Student: The target is large ribosomal subunit protein uL23 from Planctomycetota.

Target sequence: MMESTHVIRRPILTEKSTFGMNEQARYAFEVDRRATKDDVKAAVERIYGVKVIGVATQVRKGKLRRLRYGWVQERTSKKAVVRLKEGDVIELF

Starting minibinder sequence: SERKVRRARRNLRRMARLARRIARGDERAVERFIRAFDEAERLEYELERAGFDEITVMKIKLGLGAFEDVYDEALELYRAMQ

The two are predicted to dock like this:
């Protein structure tokens, strides 16, 4: 099982998560390509203090990422969508 | 350093509001977004160097990461406005 701080790269914003504190059942994250569904569940639960009841993953091609101080080519990454227990929400901010 | 955490989170929330304005074409929000991002990033760096709580620092990092694409767009817009 990967360390939680190495699993999640960043949240993937939707209109709901960007524009409000609306409760959502699902949240999307970019995660390390090697992360399993169990790794994602554990990381999200540890970082945000929520109960994850489902995880779906999809492998994505890496993209060029701008760093504050330069550029890096990211290799293949993974998109994970987590579904939360009813009533749980993730506060991204 | 709890003050720095509160400031970083306040900037992240401000960024969320400013991002909505940028999406609607409000050019006045562009520079303000950049400043809020830069401040939150600086605060995250200072907290990390100070050895502040790992989970708290990670949440701020993830909040910044969520806006990286908007930040890149904001920089392009800002340069075009010069």

All structures and binding effects discussed here come from computational prediction rather than measurement. What happens with p.Ala66Val and p.Asp72Tyr, both in the binder's third helix?

Tutor: Predicted affinity is lower, so the starting design remains the parent sequence. Val66 keeps alanine's contacts with target Pro11 and Leu13 and also reaches target Phe93. However, binder Arg9 and Arg13 lose their hold on Phe93, and binder Phe67 leaves target Leu13. Position 72 has no steady target contact before or after. The branched valine may displace its neighbours, though the two edits cannot be separated.

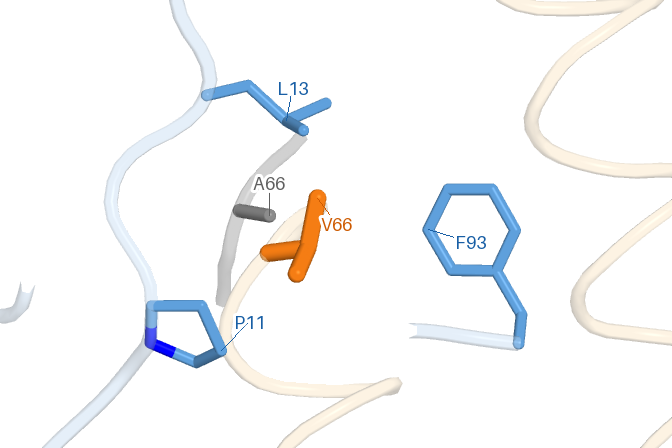
The p.Ala66Val edit beside target Pro11, Leu13 and Phe93, with the old side chain gray, the new one orange and target residues blue. Each close-up shows one of several predicted models, with close polar atoms joined by dashes; the text counts only contacts that most of the models share.

Student: What about p.Gly63Asp in the same helix?

Tutor: The modelled interaction gets much weaker. Gly63 only grazes target Leu92 and Phe93. Aspartate rests against Phe93 and hydrogen bonds to its backbone, but binder Arg9 loses its salt bridge to target Glu91. Placing a negative charge beside these hydrophobic residues probably costs more than the hydrogen bond returns.

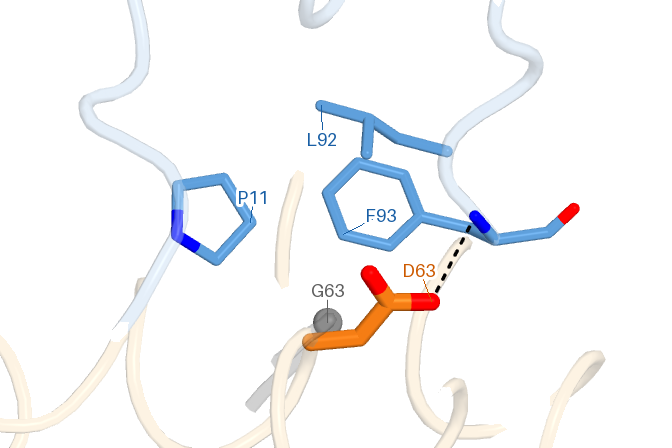
The p.Gly63Asp edit with target Pro11, Leu92 and Phe93.

Student: How does p.Ala16Asn in the first helix fare together with p.Asp72Glu?

Tutor: Predicted affinity is about the same, and the parent sequence stays. Asn16 retains alanine's contact with target Phe93, and also touches target Thr18 and hydrogen bonds to its backbone. Glu72 has no steady partner, while binder Leu77 now meets target Arg68 and Tyr69, and binder Ala80 meets Tyr69. These extra contacts bring no evident benefit.

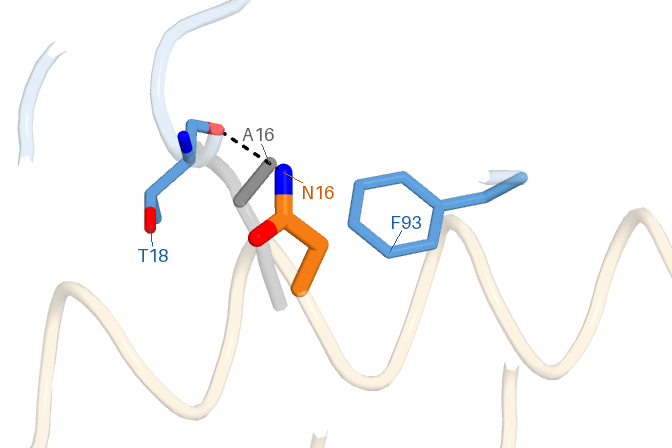
The p.Ala16Asn edit with target Thr18 and Phe93.

Student: And p.Gly63Leu with p.Asp72Gln?

Tutor: This variant is expected to be a stronger binder and becomes the parent sequence. Leu63 packs against target Leu92 and Phe93, which glycine hardly reaches. Binder Arg20 gains a salt bridge to target Glu15, binder Leu62 trades target Pro11 for Arg9, and binder Asp69 loses its bridge to target Arg10. Since Gln72 makes no steady contact, leucine filling a hydrophobic gap is the likelier explanation, although neither edit is tested alone.

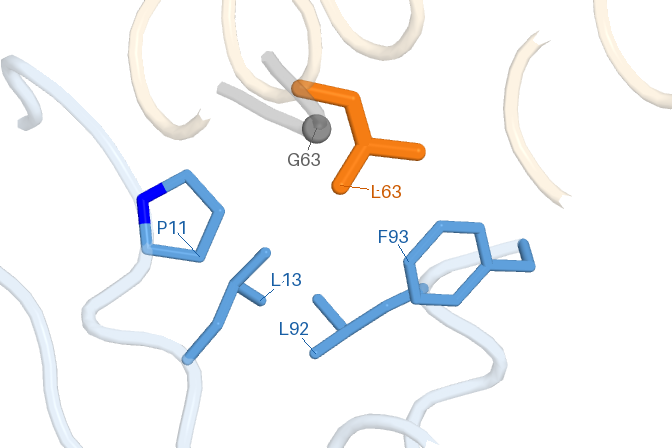
The p.Gly63Leu edit with target Pro11, Leu13, Leu92 and Phe93.

Student: What comes of pairing p.Arg13Phe in the first helix with p.Ala66Ile?

Tutor: Predicted affinity is far lower. Phe13 touches target Phe93 as arginine does, and Ile66 keeps alanine's partners, target Pro11 and Leu13. The losses lie elsewhere: binder Ala16 leaves Phe93, and binder Arg20 loses target Glu15 and Phe19. Either new shape might nudge the first helix away from the target.

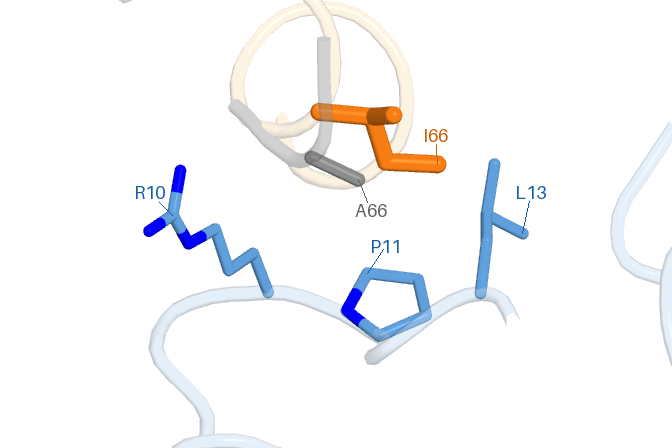
The p.Ala66Ile edit with target Arg10, Pro11 and Leu13.

Student: What does p.Phe67Val do in the third helix?

Tutor: The modelled interaction gets weaker. Phe67 spans target Leu13 and Phe93, whereas valine reaches only Phe93. Binder Leu62 also loses target Arg9. New contacts appear, including a salt bridge from binder Glu68 to target Arg65, but they apparently cannot replace the ring's coverage of this hydrophobic surface.

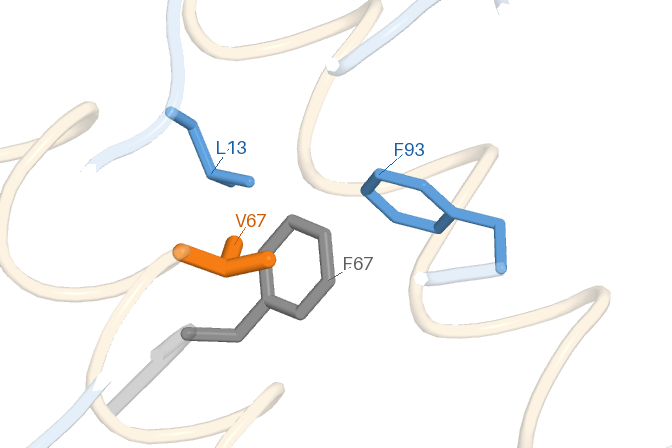
The p.Phe67Val edit with target Leu13 and Phe93.

Student: And p.Ile55Val, near the start of that helix?

Tutor: It is expected to be a weaker binder. Ile55 lies against Arg46 and Ile47 on a target helix, and valine keeps only Ile47. Both side chains are branched and hydrophobic, so the reach given by isoleucine's extra carbon seems to matter.

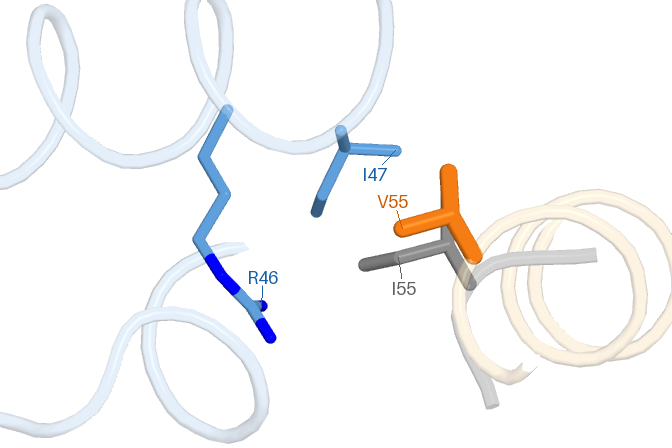
The p.Ile55Val edit with target Arg46 and Ile47.

Student: How about p.Arg9Phe in the binder's first helix?

Tutor: Predicted affinity is higher, and the edit joins the parent sequence. Before the edit, binder Arg9 hydrogen bonds to the backbone of target Phe93. Phe9 gives up that bond and packs against the residue instead. An aromatic ring plausibly extends the hydrophobic enclosure around Phe93 without the cost of stripping water from a charged group.

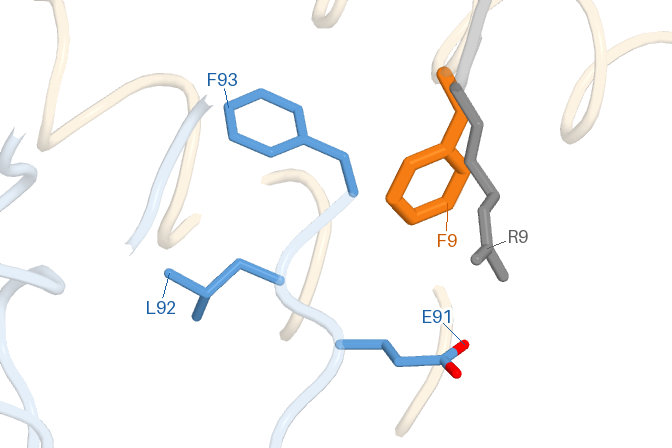
The p.Arg9Phe edit with target Glu91, Leu92 and Phe93.

Student: What happens with p.Lys59Ile and p.Phe67Tyr, both in the third helix?

Tutor: The modelled interaction gets far weaker, and the binder cannot be placed reliably on the target. In the parent sequence, Lys59 lies along target Ile47 and Tyr48, while Phe67 covers target Leu13 and Phe93. Isoleucine lacks lysine's flexible reach, and tyrosine brings a hydroxyl to a nonpolar patch. Either could be responsible, but there are no trustworthy new contacts to judge by.

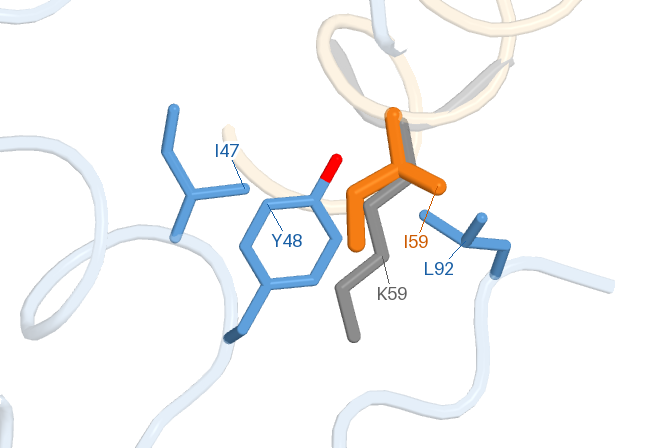
The p.Lys59Ile edit, with the variant laid onto the parent sequence's pose, beside target Ile47, Tyr48 and Leu92.

Student: And p.Phe9Leu with p.Arg20Phe, both in the first helix?

Tutor: This variant is expected to be a much weaker binder. Leu9 still touches target Phe93. Phe20 spreads over target Thr14, Glu15, Thr18 and Phe19, but cannot form arginine's salt bridge to Glu15, which binder Arg24 takes over. Meanwhile, binder Ile55 loses target Arg46 and binder Phe67 loses Phe93. The new packing may come at the expense of the third helix's fit, with each edit's share unknown.

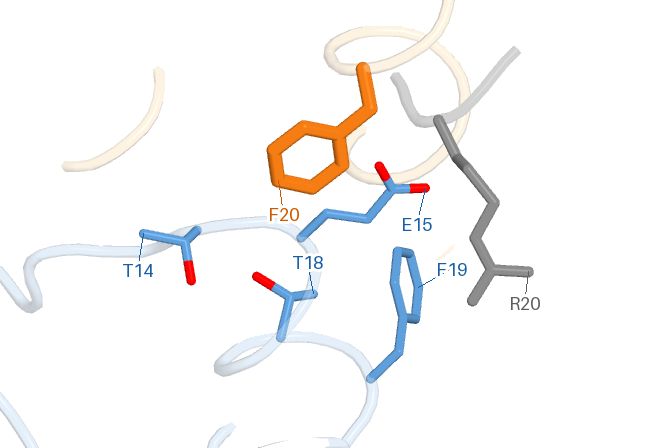
The p.Arg20Phe edit with target Thr14, Glu15, Thr18 and Phe19.

Student: What is the effect of p.Phe67Ile?

Tutor: Predicted affinity is lower. Like valine, isoleucine keeps target Phe93 but misses Leu13. Binder Ala16 also loses target Phe19, and binder Gly65 loses its backbone hydrogen bond to target Arg10. New polar contacts with target Arg65 and Arg68 do not appear to compensate, suggesting that position 67 needs reach as well as hydrophobicity.

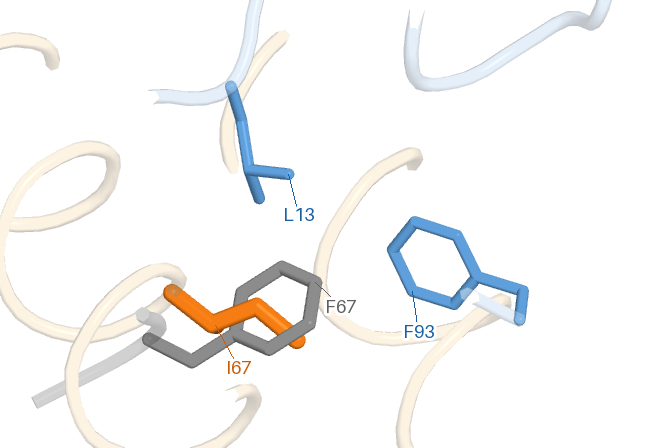
The p.Phe67Ile edit with target Leu13 and Phe93.

Student: How does p.Ala16Thr fare?

Tutor: The modelled interaction gets weaker. Ala16 sits against target Phe19 and Phe93, and threonine exchanges both for target Thr18. Size alone is an unlikely reason, because the earlier variant with Asn16 keeps Phe93 and is tolerated. Threonine's branching close to the backbone may suit this helical site poorly.

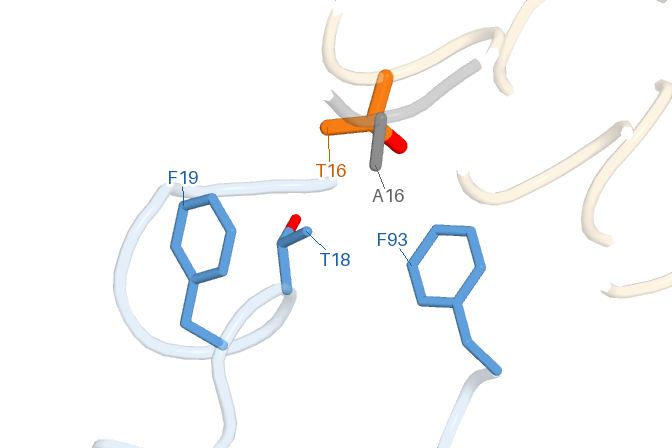
The p.Ala16Thr edit with target Thr18, Phe19 and Phe93.

Student: What about p.Arg13Phe combined with p.Leu62Arg in the third helix?

Tutor: Predicted affinity is much lower, and no dependable bound arrangement emerges. In the parent sequence, Arg13 touches target Phe93, and Leu62 nestles against target Ile8, Arg9 and Ile47. Arg62 would bring a positive charge into a largely hydrophobic site near target arginines. That is a plausible penalty, but p.Arg13Phe also appears in an earlier variant with a large predicted loss and may contribute.

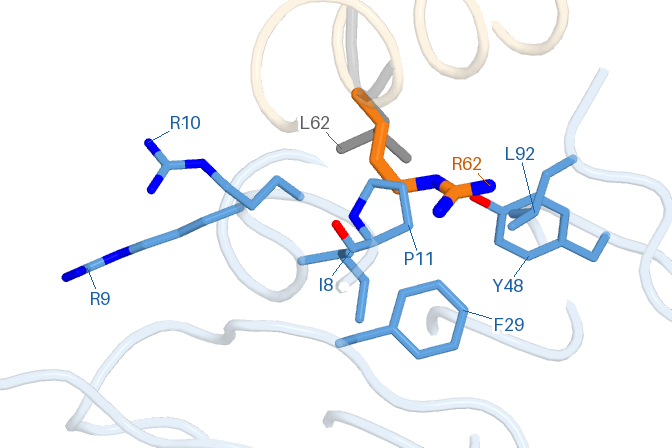
The p.Leu62Arg edit, with the variant laid onto the parent sequence's pose, beside target Ile8, Arg9, Arg10, Pro11, Phe29, Tyr48 and Leu92.

Student: And p.Leu62Val by itself?

Tutor: It is expected to be a far weaker binder. Valine keeps target Ile8 but swaps Arg9 and Ile47 for Arg10 and Pro11, while binder Ala16 loses target Phe19. This single edit shows how sensitive position 62 is. The shorter side chain probably changes how the binder seats against the target loop.

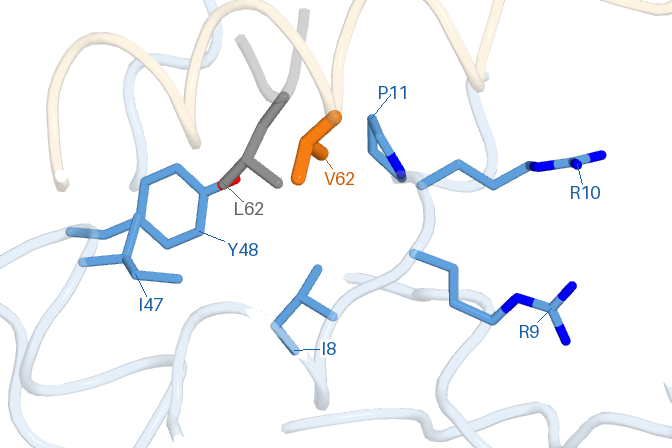
The p.Leu62Val edit with target Ile8, Arg9, Arg10, Pro11, Ile47 and Tyr48.

Student: What does p.Arg20Asn do?

Tutor: Predicted affinity is lower. Asn20 still touches target Phe19, but the short, neutral side chain cannot make the salt bridge to target Glu15. Binder Ala16 loses Phe19 as well. Arginine seems useful because it offers both a long stalk for packing and a charged tip.

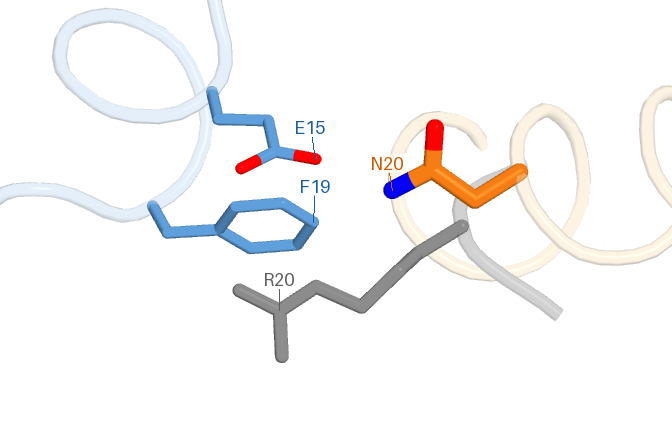
The p.Arg20Asn edit with target Glu15 and Phe19.

Student: How do p.Met58Asp and p.Ala66Tyr fare together in the third helix?

Tutor: The modelled interaction gets much weaker, leaving the binder's position uncertain. In the parent sequence, Met58 contacts target Thr5 and Ile47, and Ala66 fits against target Pro11 and Leu13. Aspartate replaces a flexible nonpolar chain with a short charged one, and tyrosine may overcrowd alanine's site. Both explanations remain conjecture without a reliable structure.

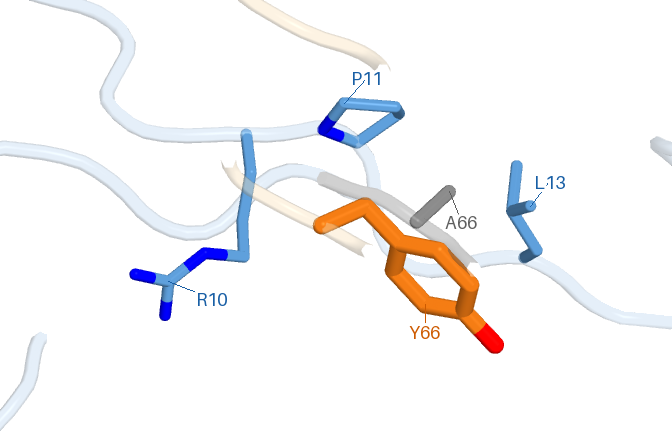
The p.Ala66Tyr edit with target Arg10, Pro11 and Leu13.

Student: What about p.Glu76Asp, farther along that helix?

Tutor: Predicted affinity is essentially unchanged, and the edit is not kept. Neither glutamate nor aspartate makes a lasting contact with the target here. Shortening the side chain while preserving its charge presumably leaves the interface undisturbed.

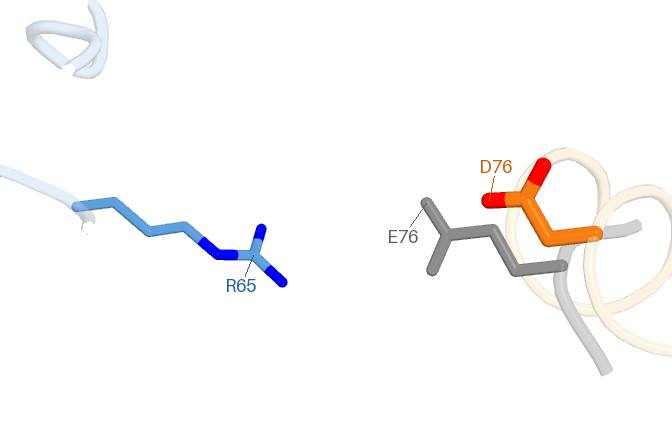
The p.Glu76Asp edit with target Arg65.

Student: And p.Met58Val with p.Phe67Trp?

Tutor: This variant is expected to be a much weaker binder. Val58 retains target Thr5 and Ile47, while Trp67 keeps target Leu13 and Phe93 and adds Thr18. Binder Asp69 regains its salt bridge to target Arg10, but binder Ala16 loses Phe93. The contacts do not readily explain so large a drop. Crowding by tryptophan and looser packing by valine are both possible.

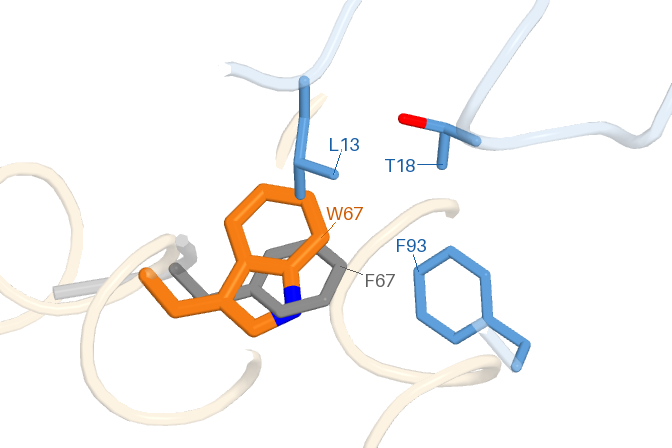
The p.Phe67Trp edit with target Leu13, Thr18 and Phe93.

Student: What happens with p.Gly65Asn in the third helix?

Tutor: The modelled interaction gets stronger, and this variant becomes the parent sequence. Gly65 uses its backbone to hydrogen bond to target Arg10, whereas Asn65 hydrogen bonds to the backbone of target Arg9. The amide may hold this loop more effectively, and replacing a flexible glycine may also steady the helix.

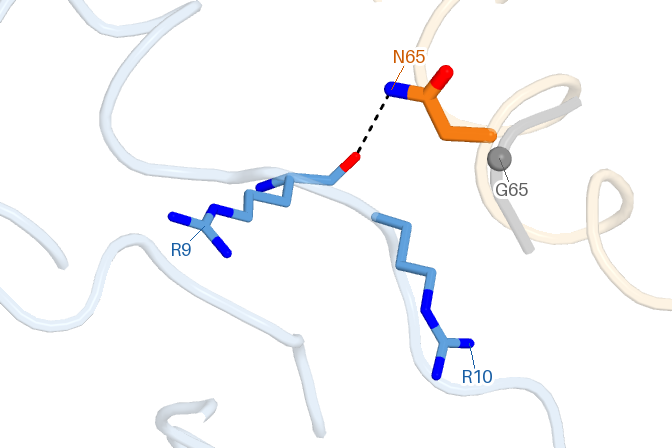
The p.Gly65Asn edit with target Arg9 and Arg10.

Student: Which design is best overall?

Tutor: It is the one carrying p.Arg9Phe, p.Gly63Leu, p.Gly65Asn and p.Asp72Gln. Its predicted affinity is far higher than the starting design's, and its interface is modelled with confidence.

Final sequence: SERKVRRAFRNLRRMARLARRIARGDERAVERFIRAFDEAERLEYELERAGFDEITVMKIKLLLNAFEDVYQEALELYRAMQ

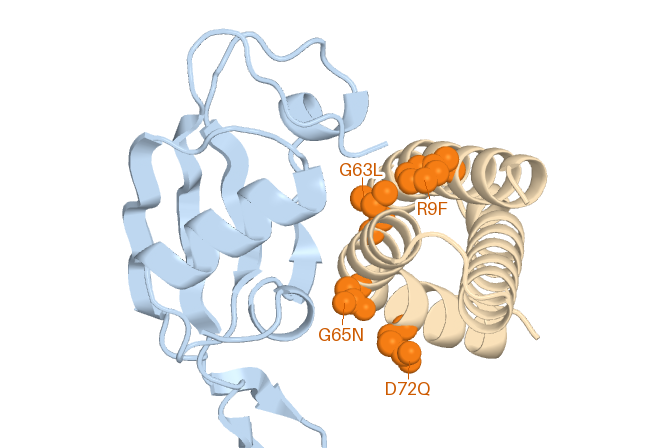
The whole final complex, with the target pale blue, the binder pale orange and side chains that differ from the start as orange spheres.

Student: So what does this target want from a binder?

Tutor: The predictions favor a hydrophobic enclosure around target Phe93, built from binder Phe9, Leu12, Arg13, Ala16, Leu63 and Phe67. Phenylalanine is preferred to arginine at position 9, and alanine to threonine at 16. At 67, phenylalanine also reaches target Leu13, which valine and isoleucine miss. At 63, leucine appears to suit target Leu92 and Phe93, although that evidence comes from a paired edit.

Along the rest of the third helix, they favor nonpolar side chains with enough reach: Leu62 against target Ile8 and Arg9, and Ile55 against target Arg46 and Ile47. Polar residues seem most useful with a specific partner, as with binder Arg20 and target Glu15, or binder Asn65 and the backbone of target Arg9. Binder Glu54 also pairs with target Arg46, though no variant tests it.

The predictions argue against aspartate at 63 and against shortening binder residues 20, 55, 62 or 67. Keeping Arg13, Met58, Lys59 and the small Ala66 looks prudent, as does avoiding larger rings at 67, but those warnings rest only on combined edits. Positions 72 and 76 make no steady contact and seem to offer little. Above all, the predictions favor preserving the central packing, since variants that disturb it tend to have lower predicted affinity even when they gain contacts elsewhere.